Biochemist: Which surface does this antibody Fv cover on its target, a GIY-YIG domain-containing protein from the Asgard group?

Target: MYFVYIIETEDGTYYTGMTNDLARRFQEHLSGNSKSAAYLKMHKPEYVVYMTECSTRADAMCLEQQLKKDYNLKMERIGPRRDIREVIDTELSYR

Starting Fv: VH: EVQLVQSGAEVKKPGASVKVSCKASGYTFTDYLMHWVRQAPGQGLEWIGYIFPYNGTATYRRKFQGRVTMTADTSTSTVYMELSSLRSEDTAVYYCAREGDDSDAFEYWGQGTLVTVSS VL: DVQVTQSPSSLSASVGDRVTITCRSSQSPTNIFDYLSISWYLHKPGKAPQLLIYENSNRASGVPDRFSGSGSGTDFTLTISSLQPEDFATYYCQQEQIFLWTFGQGTKVEIK

Predicted structure:
Amino acid sequence: MYFVYIIETEDGTYYTGMTNDLARRFQEHLSGNSKSAAYLKMHKPEYVVYMTECSTRADAMCLEQQLKKDYNLKMERIGPRRDIREVIDTELSYR
Amino acid sequence: EVQLVQSGAEVKKPGASVKVSCKASGYTFTDYLMHWVRQAPGQGLEWIGYIFPYNGTATYRRKFQGRVTMTADTSTSTVYMELSSLRSEDTAVYYCAREGDDSDAFEYWGQGTLVTVSS
Amino acid sequence: DVQVTQSPSSLSASVGDRVTITCRSSQSPTNIFDYLSISWYLHKPGKAPQLLIYENSNRASGVPDRFSGSGSGTDFTLTISSLQPEDFATYYCQQEQIFLWTFGQGTKVEIK
């Protein structure tokens, strides 16, 4: 199970990523430590504005590539803000 | 454990083609990009391109466009890189490399394949 | 095409020295659709390259903490805080930008 997501940063930019473990990956990004993405060390994550499930990593890779290369598609997928901390808590509660 | 095992050294004449293989194991072959990198004697590392085995699509550095073809065989978990119209400056060690799980950096590397182009 | 220039091209150093290598991209920093990330590799003759640093400053698994990466925008630095005998090698930075990868020309670190 893989997820593709878009994070809105505190300074109003957007980061596209993918992971097989949302809670772990979002905690890494929030920490700003040695495992977080370089972009999110510079632009603090605040909201999740898009998230979808993919059955395989390959499907997630295809979608992530499309969102990173296609401005219009990325903007079409951005939706309501969810606090990234609340998304983490929700994901941990399913365990 | 992720392993990338490449085919053996090749000696070719100018104008010929060479096809180097990279057999992957220890992970889901179709889930990751596979890159090719070369190093000519006395030179630095040079990225050639990648293939996505999931759908067979490839991207090549412009200088190699038209001379390089990458293919993947999912039944054998093997990627191939074919370089045509060989010249002496194509003499190099060729590496396959796989991206990391959470990074676009090249975390896993094959052992390298020496291709020698001489008359 | 993006150019990635390392400095210096070579240097001589002793065990225990602090070594600094810089990497400069000809491309401007990332925006919403143009993420710039830098990785660093160590390469010894007869061996495959080894990933040291990814995403500008993240150490790869098993890489000693004497290796550190820093920088942003177009200027990035690899630092070896105390050079060890096994660190004499050629070092490469690599830029990734929208599924295109470019290596710097390399920095050879030699004994003495």

Structural biologist: A largely helical face rich in lysine and arginine. The heavy chain sits around Arg57 and Met61, the light chain around Tyr39 and Lys74. Structures and outcomes here all come from computation, with no affinity measured. Antibody residues carry H: or L:, target residues have no prefix, and numbering is sequential along each chain.

Biochemist: What do L:I32H and L:F33Q do in CDR-L1?

Structural biologist: The pair ranks higher and becomes the parent, the design we build on. L:Ile32 only grazes Tyr14, whereas histidine rests against Tyr71. Glutamine keeps the phenylalanine's contact with Lys74 but trades Tyr71 and Met75 for Tyr14. Either mutation could be responsible.

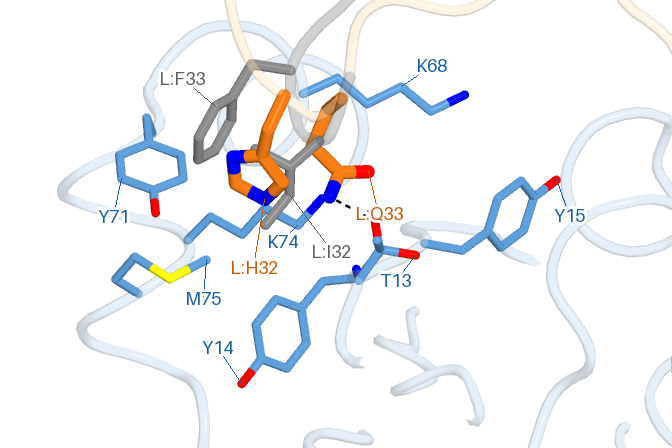
L:I32H and L:F33Q near Tyr14, Tyr71 and Lys74, with old side chains gray, new ones orange and target residues blue. Here and below, any dashes link polar atoms that lie close in one sampled model; a bond that most other predictions lack is treated as absent in the text.

Biochemist: And L:Q33F with L:I98R in CDR-L3?

Structural biologist: That is a poorer predicted binder. Phenylalanine takes Tyr71 in place of Tyr14, while L:His32 loses Tyr71. Arginine lacks even the isoleucine's faint contact with Lys68 and Lys69. The parent stays.

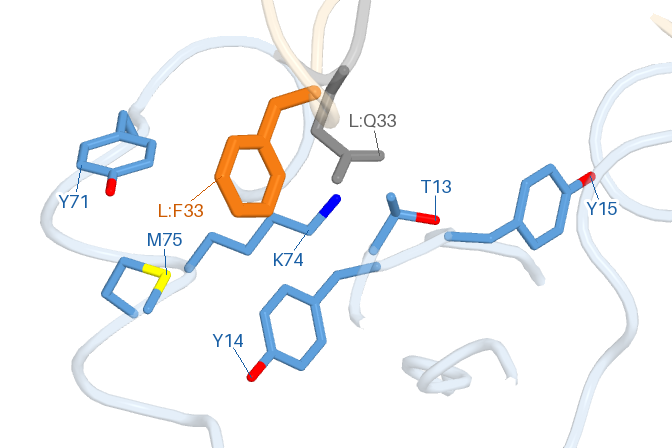
L:Q33F beside Tyr14, Tyr71 and Lys74.

Biochemist: On the heavy chain, what about H:D31R with H:D102W?

Structural biologist: The predicted effect is strongly negative. In the parent, H:Asp31 in CDR-H1 hydrogen-bonds with Arg57 and Ala58, and H:Asp102 in CDR-H3 forms a salt bridge with Arg24. The variant cannot be placed reliably, but removing two acids near arginines plausibly hurts.

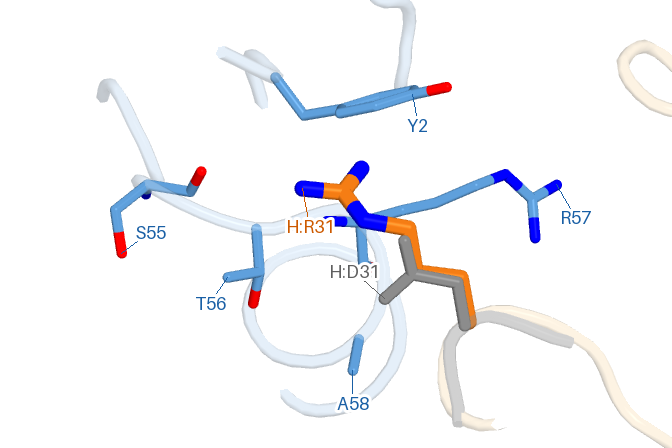
H:D31R overlaid on the parent's pose, near Arg57 and Ala58.

Biochemist: Suppose H:D31M comes with L:N58Q?

Structural biologist: It ranks far lower. Besides H:Asp31, this step replaces a CDR-L2 asparagine that hydrogen-bonds to Lys41 and the Ser36 backbone. Longer side chains may fit poorly, though the new contacts are uncertain.

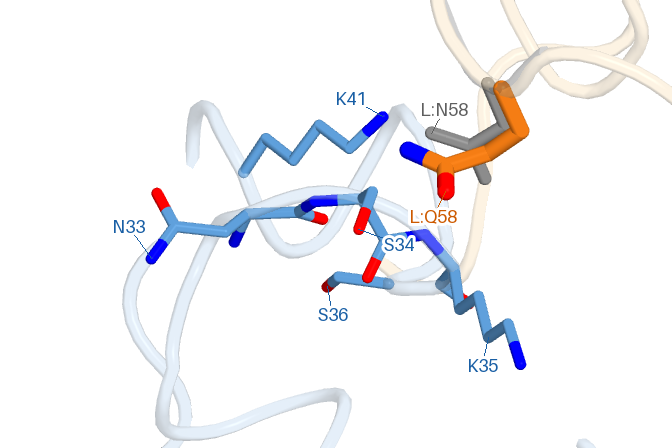
L:N58Q overlaid on the parent's pose, near Ser36 and Lys41.

Biochemist: How do L:H32P and L:Q33E fare?

Structural biologist: They give a better predicted binder, and both carry forward. Proline lies against Thr13 and Tyr39 instead of Tyr71. Glutamate leaves Tyr14, meets Lys68 and turns the Lys74 contact into a salt bridge, while L:Phe99 loses Lys68. An acid should suit these lysines, and proline may stiffen the loop.

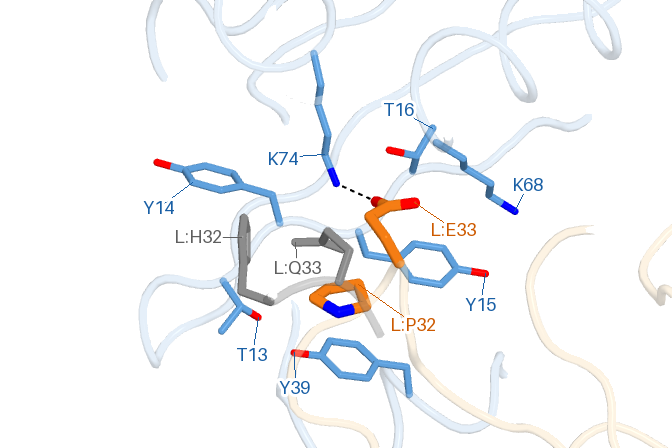
L:H32P and L:Q33E among Thr13, Tyr39, Lys68 and Lys74.

Biochemist: What follows from L:E33F with L:I98R?

Structural biologist: That variant is expected to be a much weaker binder. Phenylalanine spreads across Tyr14, Tyr71, Lys74, Met75 and Ile78, but the salt bridge disappears. Arginine only skims Lys68, where isoleucine packs, and hydrogen bonds rearrange elsewhere. Broader contact need not mean a better design.

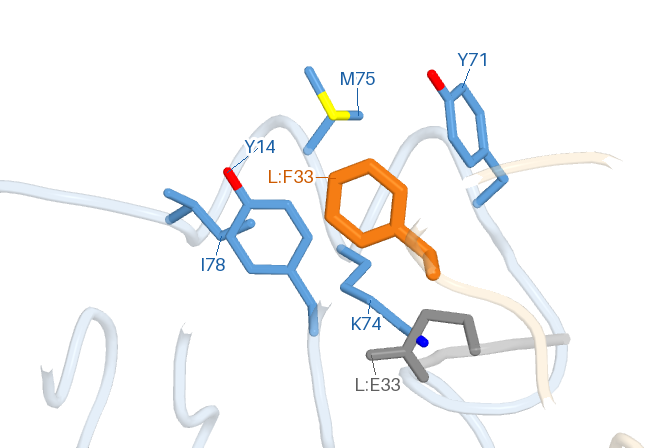
L:E33F near Tyr71, Lys74 and Met75, with the parent overlaid on the new pose.

Biochemist: And L:I98R alone?

Structural biologist: It is computed to be favorable and joins the parent. The contacts don't explain why: packing against Lys68 gives way to glancing contact with Lys68 and Lys69, L:Pro32 loses Thr13, and L:Ser72 loses Met42. It does point to L:E33F as the liability in the previous step.

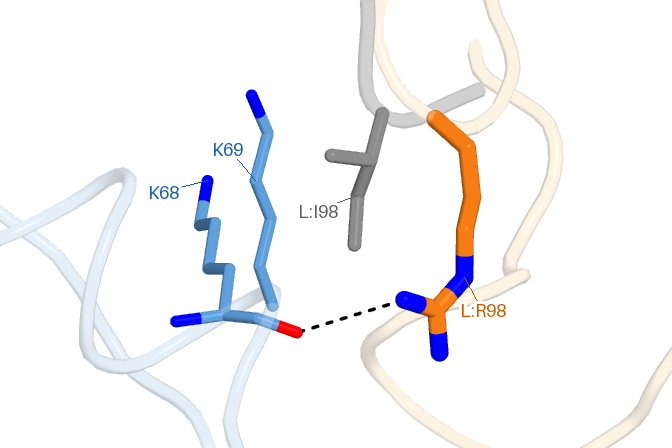
L:I98R beside Lys68 and Lys69.

Biochemist: What about H:D102T with L:R98E?

Structural biologist: This step ranks far lower. Neither new residue holds a steady contact, the Arg24 salt bridge goes, and CDR-L2 loses hydrogen bonds to Ser36, Ala38 and Lys41. The missing bridge is a plausible cause, though not an isolated one.

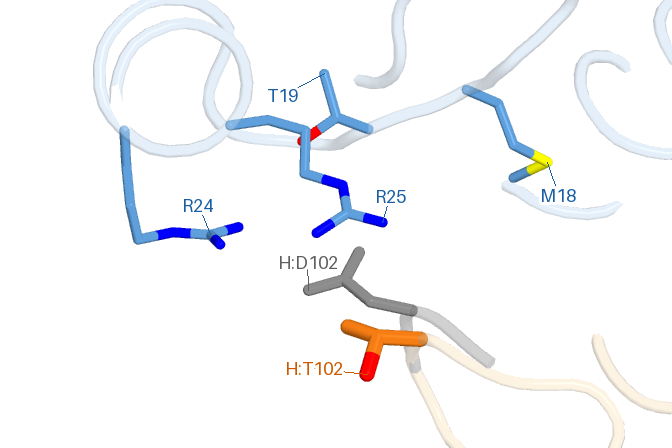
H:D102T near Arg24 and Arg25.

Biochemist: And H:D31N with L:R98I?

Structural biologist: The predicted effect is negative. Asparagine preserves the aspartate's contacts with Arg57 and Ala58, while isoleucine makes no lasting contact with the lysines. Undoing L:I98R could be explanation enough.

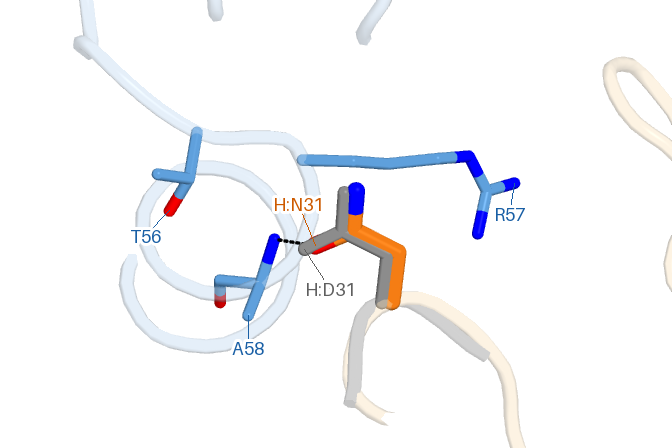
H:D31N beside Arg57 and Ala58.

Biochemist: How does L:E33D with L:N58R compare?

Structural biologist: It is a poorer predicted binder. The shorter acid still pairs with Lys74 but loses Lys68. Arginine exchanges the asparagine's hydrogen bonds to Ser36 and Lys41 for a salt bridge with Glu28, whose benefit nearby Arg25 may offset by repulsion.

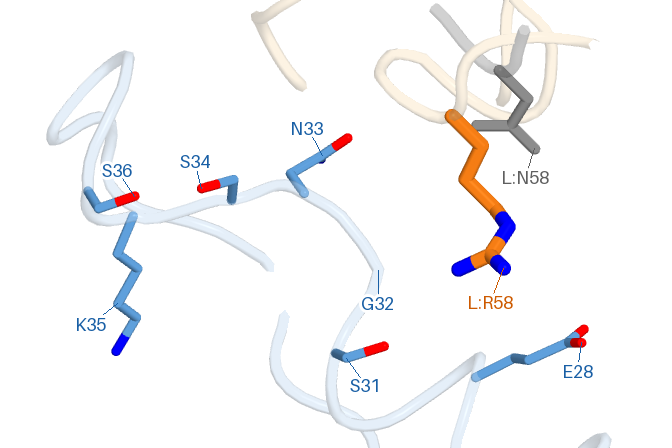
L:N58R near Glu28, Ser34 and Ser36.

Biochemist: What happens with H:G100W and L:Y35V?

Structural biologist: Together they are computed to be very unfavorable. In CDR-H3, tryptophan merely brushes Arg57, as glycine does. In CDR-L1, valine keeps the tyrosine's contact with Tyr39 but not Ala38, while L:Pro32 loses Tyr39 and L:Glu33 loses Lys68. Either size change might disturb the fit.

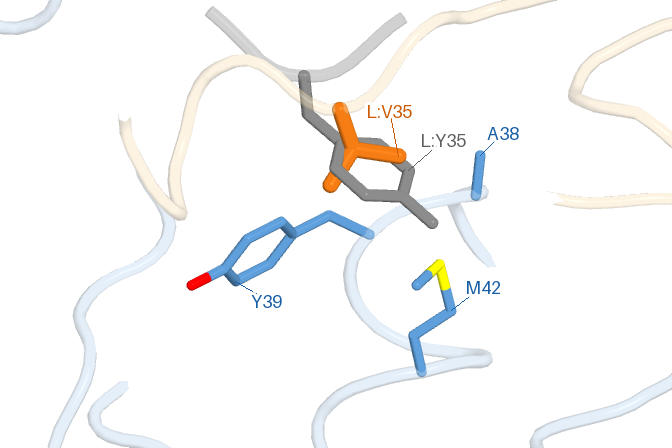
L:Y35V beside Ala38, Tyr39 and Met42.

Biochemist: And L:S37D with L:R98S?

Structural biologist: The variant ranks lower. Position L:37 in CDR-L1 has no stable contact either way, and L:Ser98 gives up the arginine's light touch on the lysines. L:Glu33 shifts from Lys68 toward Thr13 and Tyr14, and L:Pro32 loses Tyr39, suggesting an indirect effect.

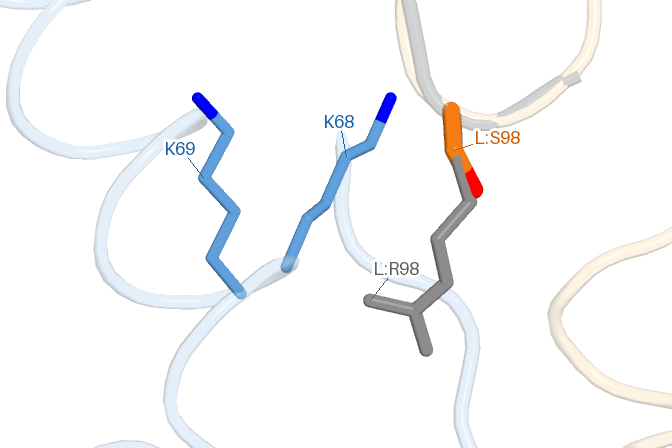
L:R98S near Lys68 and Lys69.

Biochemist: What of H:E99W with L:P32R?

Structural biologist: A much weaker binder is expected. The parent's H:Glu99 in CDR-H3 pairs with Arg57, and its proline rests against Tyr14 and Tyr39. Tryptophan cannot supply that charge, but without a dependable pose the explanation stays tentative.

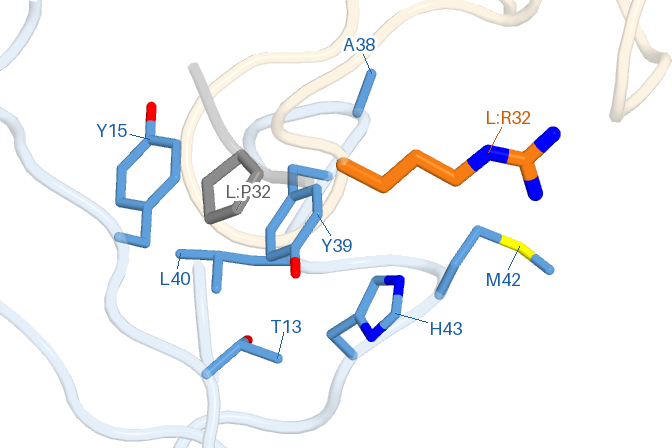
L:P32R overlaid on the parent's pose, near Thr13 and Tyr39.

Biochemist: Then H:E99Q with L:Y35R?

Structural biologist: The predicted effect is strongly negative. Glutamine, similar in size but neutral, loses the Arg57 salt bridge. Arginine keeps Tyr39 and swaps Ala38 for Tyr15, but brings positive charge near Lys68. Both probably worsen the charge match, despite a new hydrogen bond from L:Glu33 to Thr16.

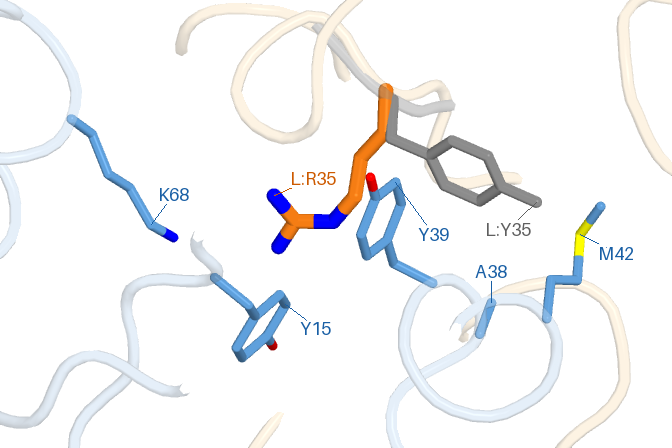
L:Y35R among Tyr15, Tyr39 and Lys68.

Biochemist: How about L:Y35D with L:S57N?

Structural biologist: That ranks lower. In CDR-L2, asparagine turns the serine's marginal contact with Lys41 into packing and a hydrogen bond. Aspartate retains Tyr39 but loses Ala38, so giving up the aromatic ring may outweigh that gain.

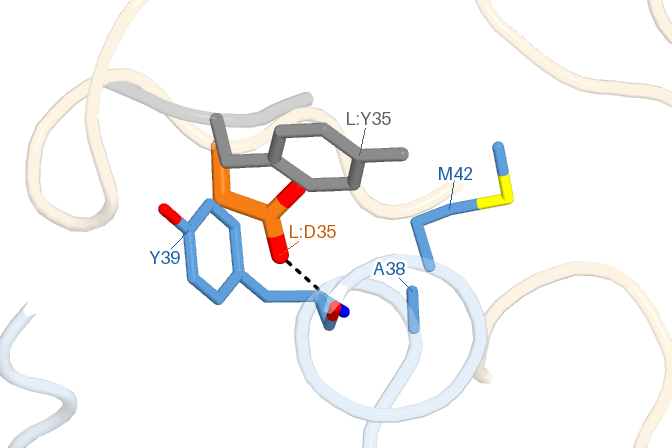
L:Y35D beside Ala38 and Tyr39.

Biochemist: And H:Y54L with H:E99L?

Structural biologist: They make a far poorer predicted binder. H:Tyr54 in CDR-H2 covers Ala58 and Cys62 and hydrogen-bonds to Asp59. Leucine side chains can reproduce neither that bond nor the Arg57 salt bridge, and the variant's placement is unresolved.

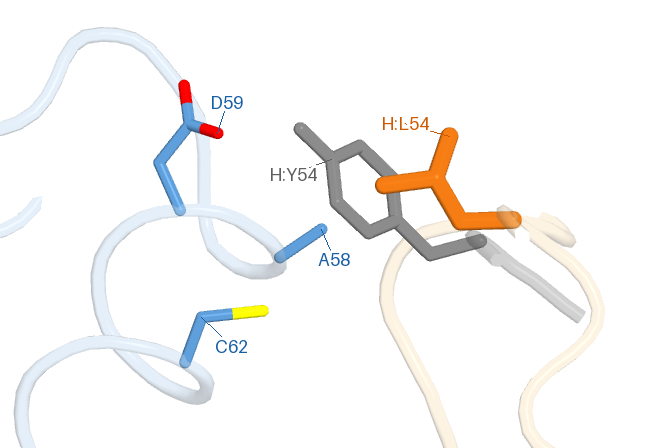
H:Y54L overlaid on the parent's pose, near Ala58, Asp59 and Cys62.

Biochemist: What does H:D102G do alongside L:Y35V?

Structural biologist: The combination is computed to be highly unfavorable. Glycine loses Arg24 and Arg25, and valine again loses Ala38. The backbone hydrogen bond from H:Asp101 to Arg57 also disappears, perhaps because glycine loosens CDR-H3.

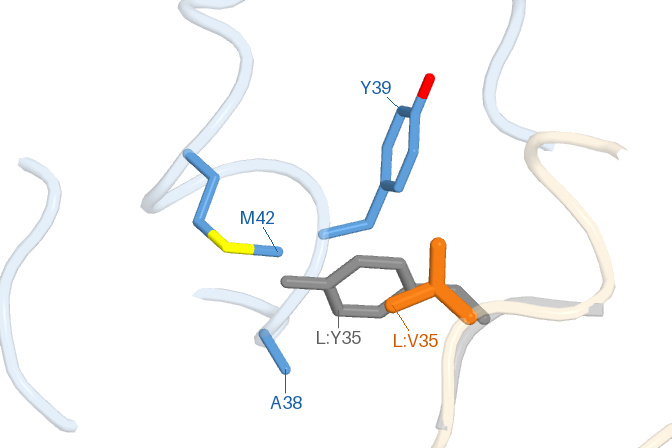
L:Y35V near Ala38, Tyr39 and Met42.

Biochemist: And H:D31N with H:F52I?

Structural biologist: It ranks far lower. The parent's H:Phe52 in CDR-H2 lies across Ala58, Met61 and Cys62, and the variant has no trustworthy pose to compare. Since H:Asn31 keeps its contacts in an earlier step, suspicion falls on the lost ring, without proof.

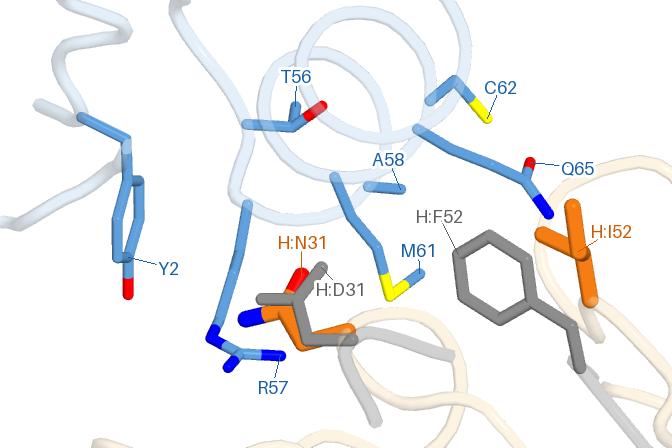
H:D31N and H:F52I near Arg57, Ala58, Met61 and Cys62.

Biochemist: Which design comes out best overall?

Structural biologist: The one carrying L:I32P, L:F33E and L:I98R relative to the start. It is expected to be a much stronger binder than the starting Fv, and its interface is confidently modelled.

Final Fv: VH: EVQLVQSGAEVKKPGASVKVSCKASGYTFTDYLMHWVRQAPGQGLEWIGYIFPYNGTATYRRKFQGRVTMTADTSTSTVYMELSSLRSEDTAVYYCAREGDDSDAFEYWGQGTLVTVSS VL: DVQVTQSPSSLSASVGDRVTITCRSSQSPTNPEDYLSISWYLHKPGKAPQLLIYENSNRASGVPDRFSGSGSGTDFTLTISSLQPEDFATYYCQQEQRFLWTFGQGTKVEIK

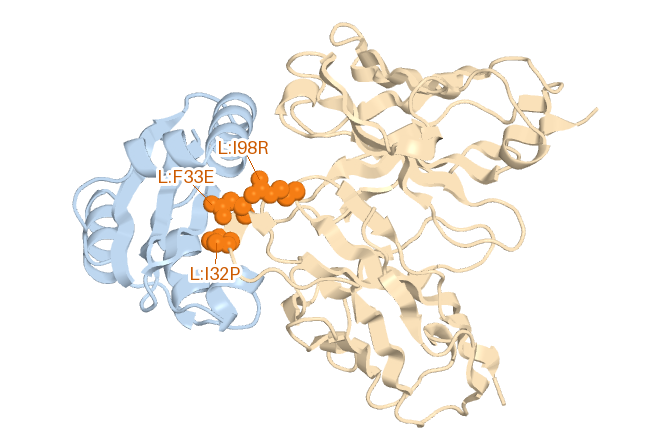
The whole final complex, with the target pale blue, the binder pale orange and side chains that differ from the start as orange spheres.

Biochemist: So what does this target want from a binder?

Structural biologist: The predictions favor acids facing its basic residues: H:Glu99 at Arg57, H:Asp102 at Arg24, and L:Glu33 at Lys74, long enough to reach Lys68 too. They favor keeping aromatic rings at H:52 and H:54 over the Ala58 to Cys62 stretch, and at L:35 against Ala38 and Tyr39, with L:Pro32 alongside. Short polar residues, H:Asp31 and L:Asn58, supply hydrogen bonds. Arginine is preferred at L:98, for reasons the contacts leave open.

They argue against removing those salt bridges, replacing the rings, putting phenylalanine at L:33, or adding arginine at H:31, L:32, L:35 or L:58. Most of that evidence comes from paired mutations, so the overall pattern is firmer than the verdict on any single position.